Hfq from Agrobacterium fabrum is a bacterial RNA-binding protein. The site considered here lay on its β-strands and the adjoining loops, a surface mixing hydrophobic, polar and charged side chains.

The target sequence was: MAERSQNLQDLFLNTVRKQKISLTIFLINGVKLTGVVTSFDNFCVLLRRDGHSQLVYKHAISTIMPGQPMQMFESEEGAA

The starting binder was an antibody Fv: VH: QITLKESGPTLVKPTQTLTLTCTVSGFSLTSYDVHWIRQPPGKALEWLGVIMHFGGTAYNAAFMSRLTITKDNSKNQVVLTMNNMDPVDTATYYCARENSSNQALDYWGQGTLVTVSS VL: DIQMTQSPSSLSASVGDRVTITCKASQDILFYLAWYQQKPGKAPKLLIYDATRRYTGVPDRFSGSGYGTDFTFTISSLQPEDIATYFCQQPLMVRTTFGQGTKLEIK

This is the structural model for those sequences.
């Protein structure tokens, strides 16, 4: 959870969802998932690849790595 | 055309350090993970480790203490360094590319046989 | 680490036979399973990914099935060029693992 003044998680997830950026998601138990975020809410991320959909609980996520460089901070005027 | 090719010494003495280079073509190391796998003669494939597109690494626990994988993205090279070689490390060493969509190893090098003997 | 166990270790079959190889994971790997063919003296080649999907250029006679811990690889009609060792792999964990292999010979 981020407070309303700190939306890094939502900004990141919306950016990768809108730009359809392929991600690598590492879980805390050593699982590696690859796919595109199609939706998310406060608890979950929906990850899709090649016809498979996986519901990933955010509390299980260690790290999210984009498959390619992305520009994330276009909305910097809103964050100040 | 996607290719990977392993190069380095074919004969190493016990206790020496092995350095193998995987030269890749047809894809960027900033976009694909590259694995090292070995196969002792007549035996099963044994995963050694991976260097990921973003630079992170992971290793087989049995080899962590003596194994290092590095890369140079601009030279299209992935380098395996394995210390303290022993005759049981005699194997064919492969590098392989991980498919970014399904995580399977879709392209493999031809492999290089490394013999460890005195 | 997840252990992958293949059965049988080796088999012989005649051209035209249906061949089945199994792979069992020590814990649930969902659909994260790949099958590889390795001909003598050659590097492995990817045949099946995500348990059931044929990789590009792989003939229809090769198929895979399974979910969870029990997986099956099938050659519907064995051809002479299918002499090889076949390996399964779980790519679910960062520390990926391979099965011990199944050596297939033609009678």

No experiments were involved: all structures and effects on binding were computed predictions. Antibody residues are marked heavy or light and numbered sequentially along each chain; all others belong to the target. Each mutant was made from the best design so far, called the reference, and compared with it.

The first mutation was heavy N102→T in CDR-H3, where the asparagine made a backbone hydrogen bond to target R49. It appeared inconsequential for predicted binding, and the starting design remained the reference. Threonine kept the bond, as might be expected of a main-chain contact. Heavy S100 gained a bond to target T34, while losses elsewhere, including the bond from heavy Q103 to target R49, may have offset it.

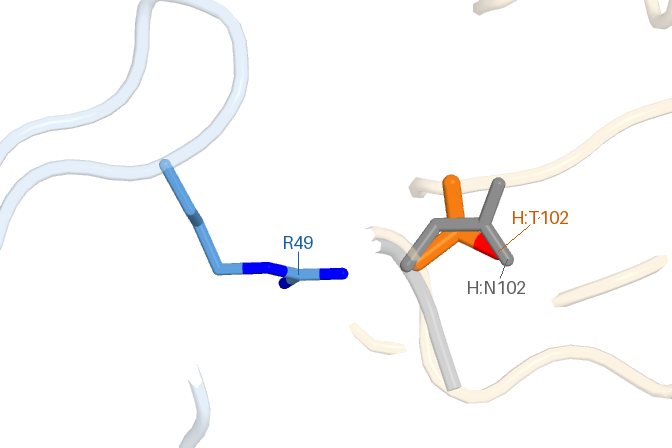
Heavy N102→T beside target R49, with the old side chain in gray, the new one in orange and the target in blue. Only one of the repeated predictions is pictured each time, with dashes for its possible hydrogen bonds; the text follows the consensus of the predictions, so the two can differ.

The next mutant combined heavy F54→M in CDR-H2 with light F31→T in CDR-L1. The heavy-chain ring had rested on target F26 and M65, and the light-chain ring on target H52 and Q54. Predicted affinity was seemingly about that of the reference, and neither mutation was kept. Methionine still lay against target M65, while threonine only grazed target H52. Neither ring seemed essential, although new contacts, such as heavy H53 against target M65, may have compensated.

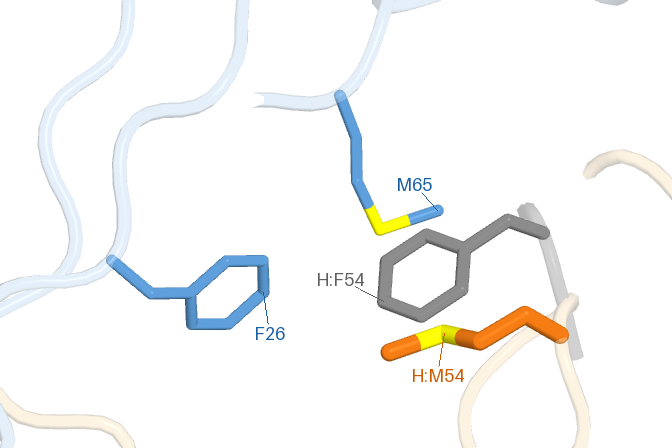
Heavy F54→M with target F26 and M65.

Light F31→H, replacing the ring beside target H52 and Q54, was paired with light D50→Q in CDR-L2. That aspartate formed a salt bridge with target R49, but also sat near the like charge of target D50. For this binder, the pair was predicted to hinder binding severely and was discarded. The mutant could not be placed reliably on Hfq, so its contacts were unknown. Removing the charge that partnered target R49 was a plausible cause, though the histidine could also have contributed.

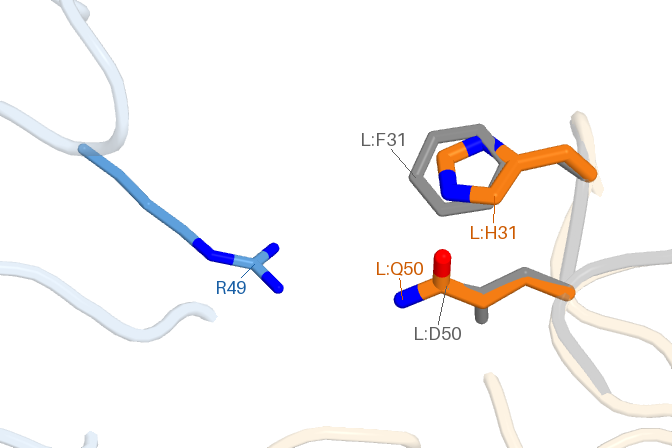
Light F31→H and light D50→Q near target R49, with the old binder laid onto the new pose.

Another mutant joined heavy F54→L, at the contact with target F26 and M65, to light D50→Y, at the salt bridge with target R49. With the reference as the baseline, predicted affinity fell sharply, and no trustworthy model of the complex emerged. Leucine preserved hydrophobic character, whereas tyrosine put a bulky neutral ring in place of a small acid. Suspicion therefore fell again on the loss of light D50, without that mutation being isolated.

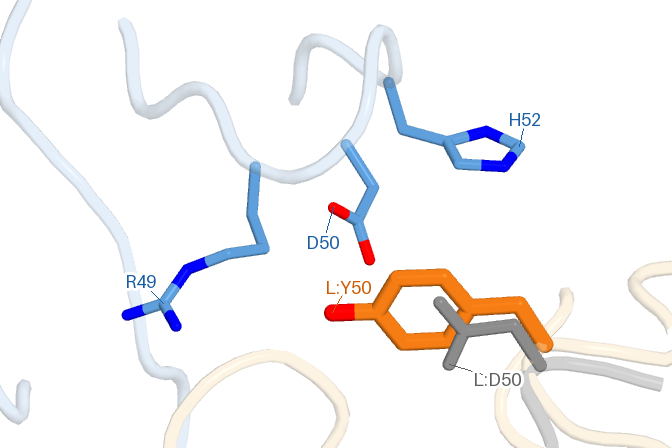
Light D50→Y with target R49, D50 and H52.

Heavy F54→M, beside target F26 and M65, was then combined with heavy Q103→F in CDR-H3. The glutamine had lain against target K32 and T34, hydrogen bonding to their backbones and to the side chains of target T34 and R49. The pair appeared to make little difference to predicted binding and was not adopted. Methionine again retained only target M65, while phenylalanine spread across target T24, K32, L33 and T34. This broader packing may have made up for the missing hydrogen bonds and for a lost salt bridge between heavy D33 and target K32.

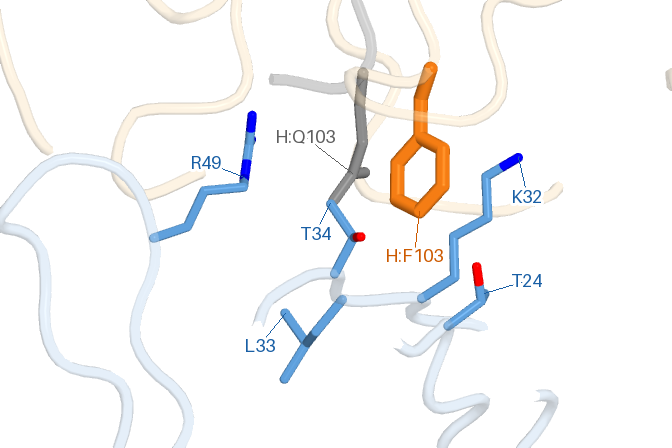
Heavy Q103→F among target T24, K32, L33, T34 and R49.

Light F31→T was next made alone, removing the ring that met target H52 and Q54. Its computed affinity seemed much the same as that of the reference, which stayed in place. Threonine only brushed target R49 and H52, but neighboring light Y32 gained hydrogen bonds to target R49 and the backbone of target T34. The ring's packing was apparently either modest in value or readily replaced.

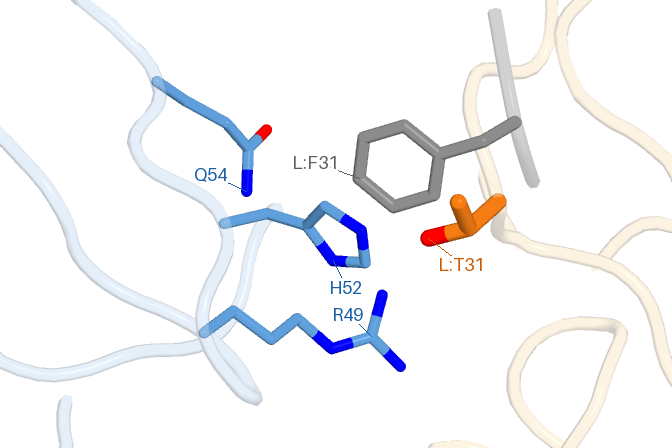
Light F31→T with target R49, H52 and Q54.

Heavy S31→R in CDR-H1 came together with heavy S100→P in CDR-H3. The former serine scarcely reached target G67, and the latter made only glancing contact with target S22 and T34. In the prediction, the pair helped binding slightly, and this mutant became the reference. Arginine lay along target Q68 and hydrogen bonded to it, while proline made a backbone hydrogen bond to target T34. The longer reach of arginine and the loop-stiffening tendency of proline were both possible explanations, and their effects could not be separated.

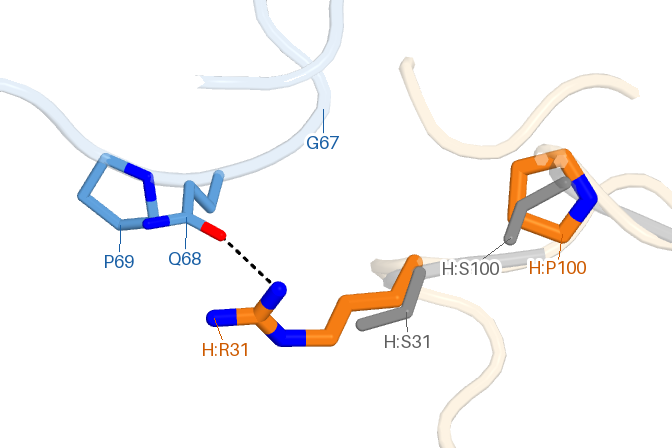
Heavy S31→R and heavy S100→P, shown with target G67, Q68 and P69.

On this new reference, light Y49→N changed a framework tyrosine that hydrogen bonded to target D50. It probably lowered predicted affinity and was set aside. Asparagine hardly touched the target aspartate. Although it can donate a hydrogen bond, it was likely too short to span the same distance.

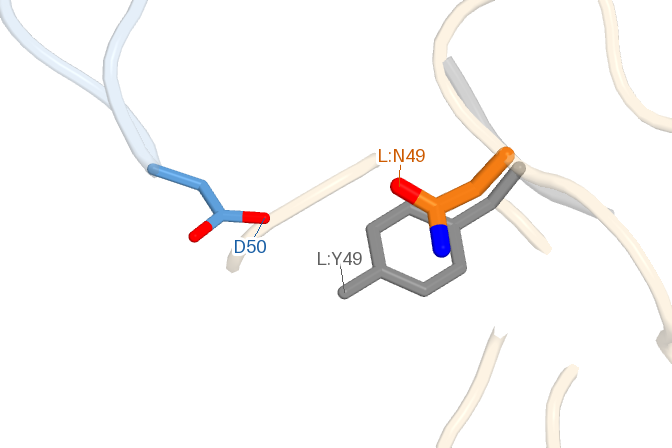
Light Y49→N beside target D50.

Light Y32→W altered a CDR-L1 residue that nestled against target L33, R49 and Q54 and hydrogen bonded to the last of these. The mutation appeared highly detrimental to predicted binding. With no dependable bound structure, the reason could only be inferred: the larger indole may not have fitted the space, and it lacked the tyrosine hydroxyl.

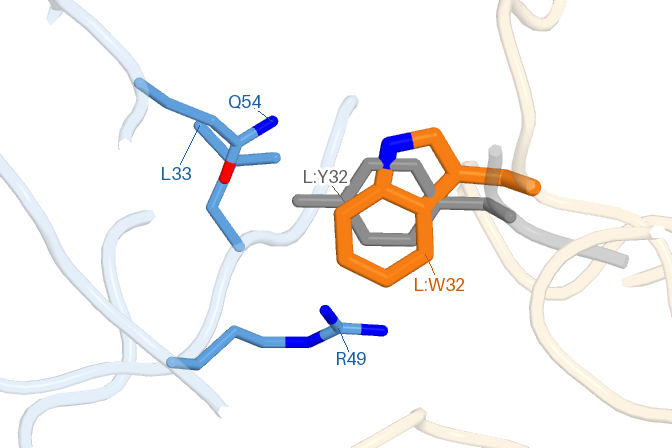
Light Y32→W with target L33, R49 and Q54.

In CDR-L3, light V94→N replaced a valine that contacted target F26 and K32 and shared a main-chain hydrogen bond with target G30. The mutant's predicted affinity was seemingly far below that of the reference, and its position on Hfq was uncertain. Valine is hydrophobic and favors an extended backbone, so a polar asparagine may have disturbed both the packing and the backbone pairing.

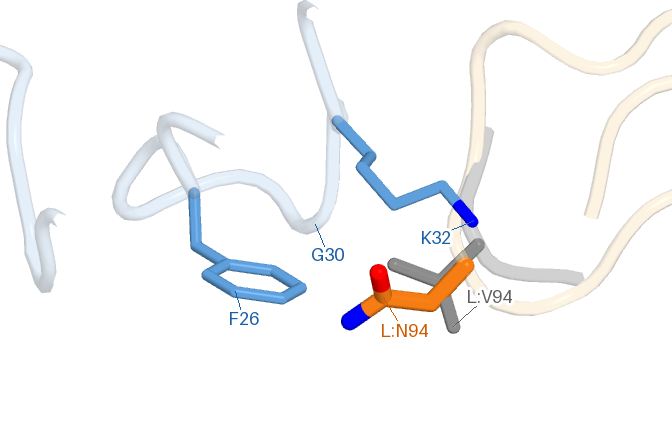
Light V94→N with target F26, G30 and K32.

Heavy N102→T was tried again, now alongside heavy R31 and heavy P100, with the asparagine still making its backbone bond to target R49. For this binder, the mutation was predicted to help binding, and it was carried forward. Threonine made the same bond, while new packing appeared between heavy P100 and target T34 and between light Y49 and target D50. Since the mutation had been neutral in the starting design, its benefit evidently depended on context. Perhaps the branched threonine and the nearby proline together settled CDR-H3 into a better-fitting shape.

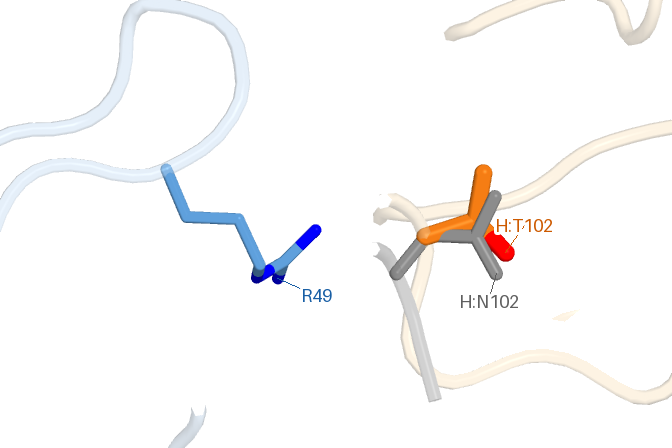
Heavy N102→T next to target R49.

Heavy H53→W in CDR-H2 was paired with light R53→K in CDR-L2. The histidine hydrogen bonded to target T24 and touched target G67. The arginine lay against target D50 and H52, forming a salt bridge with that aspartate and a hydrogen bond to its backbone. Relative to the reference, the pair greatly lowered predicted affinity. Tryptophan covered target M65, P66 and G67 without bonding to target T24, and lysine kept the polar contacts but lost the packing. Heavy R31 also let go of target Q68, and heavy P100 lost its packing against target T34. Either the bulky indole or the loss of arginine's flat guanidinium group could have unsettled the fit.

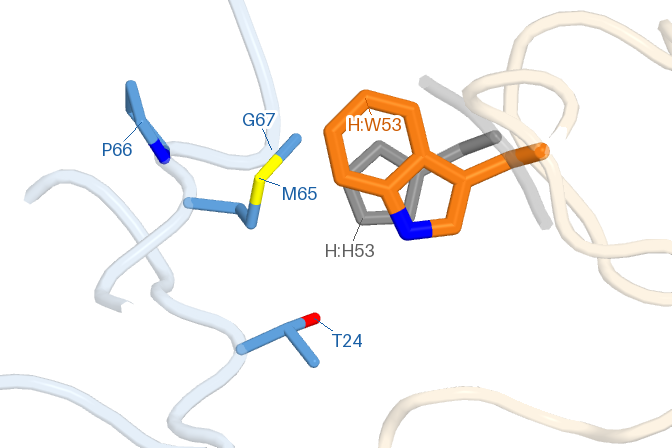
Heavy H53→W with target T24, M65, P66 and G67.

Heavy T102→E and light D50→T changed residues that both engaged target R49, through a backbone bond and a salt bridge respectively; the aspartate also rested on target H52. Together they appeared strongly detrimental to predicted binding. Glutamate preserved the backbone bond, while the new threonine contacted and hydrogen bonded to target D50. The salt bridge to target R49 was gone, as were bonds from the heavy chain to target T24, K32 and Q68. Glutamate may have shared the blame, but every mutant lacking light D50 had fared badly, suggesting that its salt bridge outweighed the nearby repulsion.

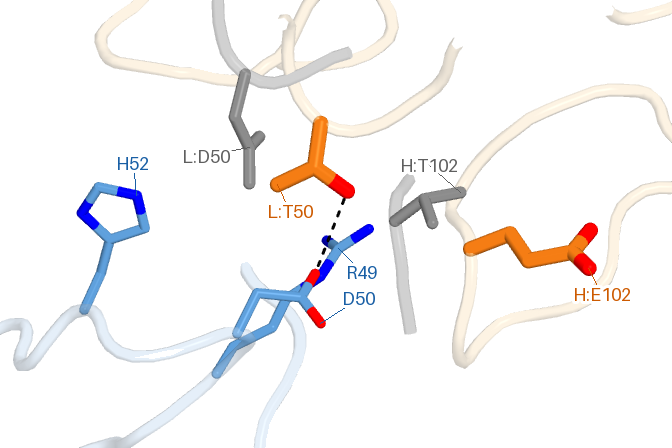
Light D50→T and heavy T102→E with target R49, D50 and H52.

Heavy M52→Y replaced a CDR-H2 methionine that leaned on target F26. Predicted affinity seemed slightly higher than that of the reference, and the mutation was kept. Tyrosine retained that contact and also reached target K32, which lost its salt bridge to heavy D33 and its packing with light V94. An aromatic ring suits both a phenylalanine and the aliphatic stem of a lysine, which may have narrowly outweighed those losses.

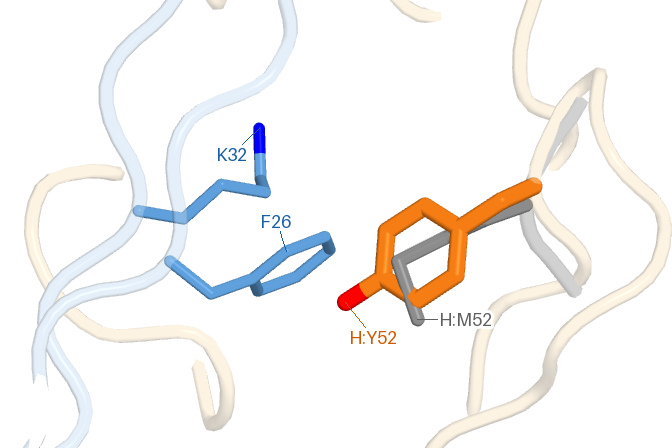
Heavy M52→Y with target F26 and K32.

The best design thus carried heavy S31→R, heavy M52→Y, heavy S100→P and heavy N102→T, with the light chain unchanged. It was predicted to bind far better than the starting design, and its interface was modelled with confidence.

Its sequence was: VH: QITLKESGPTLVKPTQTLTLTCTVSGFSLTRYDVHWIRQPPGKALEWLGVIYHFGGTAYNAAFMSRLTITKDNSKNQVVLTMNNMDPVDTATYYCARENPSTQALDYWGQGTLVTVSS VL: DIQMTQSPSSLSASVGDRVTITCKASQDILFYLAWYQQKPGKAPKLLIYDATRRYTGVPDRFSGSGYGTDFTFTISSLQPEDIATYFCQQPLMVRTTFGQGTKLEIK

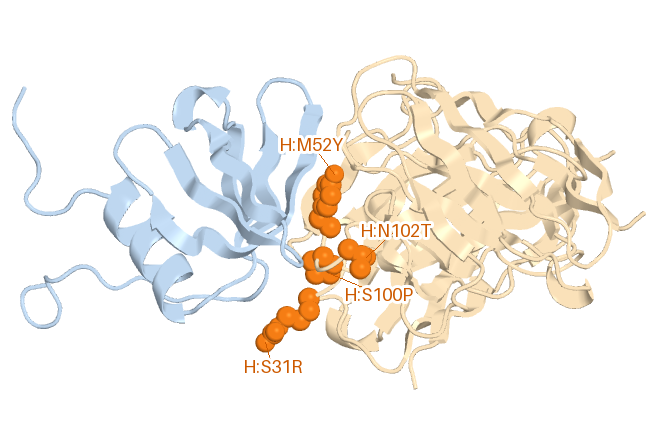
The whole final complex, with Hfq in pale blue, the antibody in pale orange and the side chains that differ from the start as orange spheres.

Overall, the predictions favored a binder that matched the charges of this site: acidic light D50 opposite target R49, basic light R53 and the long hydrogen-bond donor light Y49 opposite target D50, and acidic heavy E98, which was never varied, opposite target K32. They favored tyrosine at light 32, against target L33 and Q54, and a small hydrophobic residue at light 94, where CDR-L3 paired with the backbone of target G30 and K32. In the heavy chain, they preferred tyrosine at 52 over target F26 and K32, and the combination of arginine at 31, proline at 100 and threonine at 102, reaching target Q68, T34 and R49.

Light 31 tolerated threonine, and in paired mutants heavy 54 accepted methionine and heavy 103 phenylalanine. The predictions argued against enlarging light Y32, making light V94 polar and, less certainly, shortening light Y49. On the evidence of paired mutations only, they also argued against removing the charge of light D50, or combining tryptophan at heavy 53 with lysine at light 53.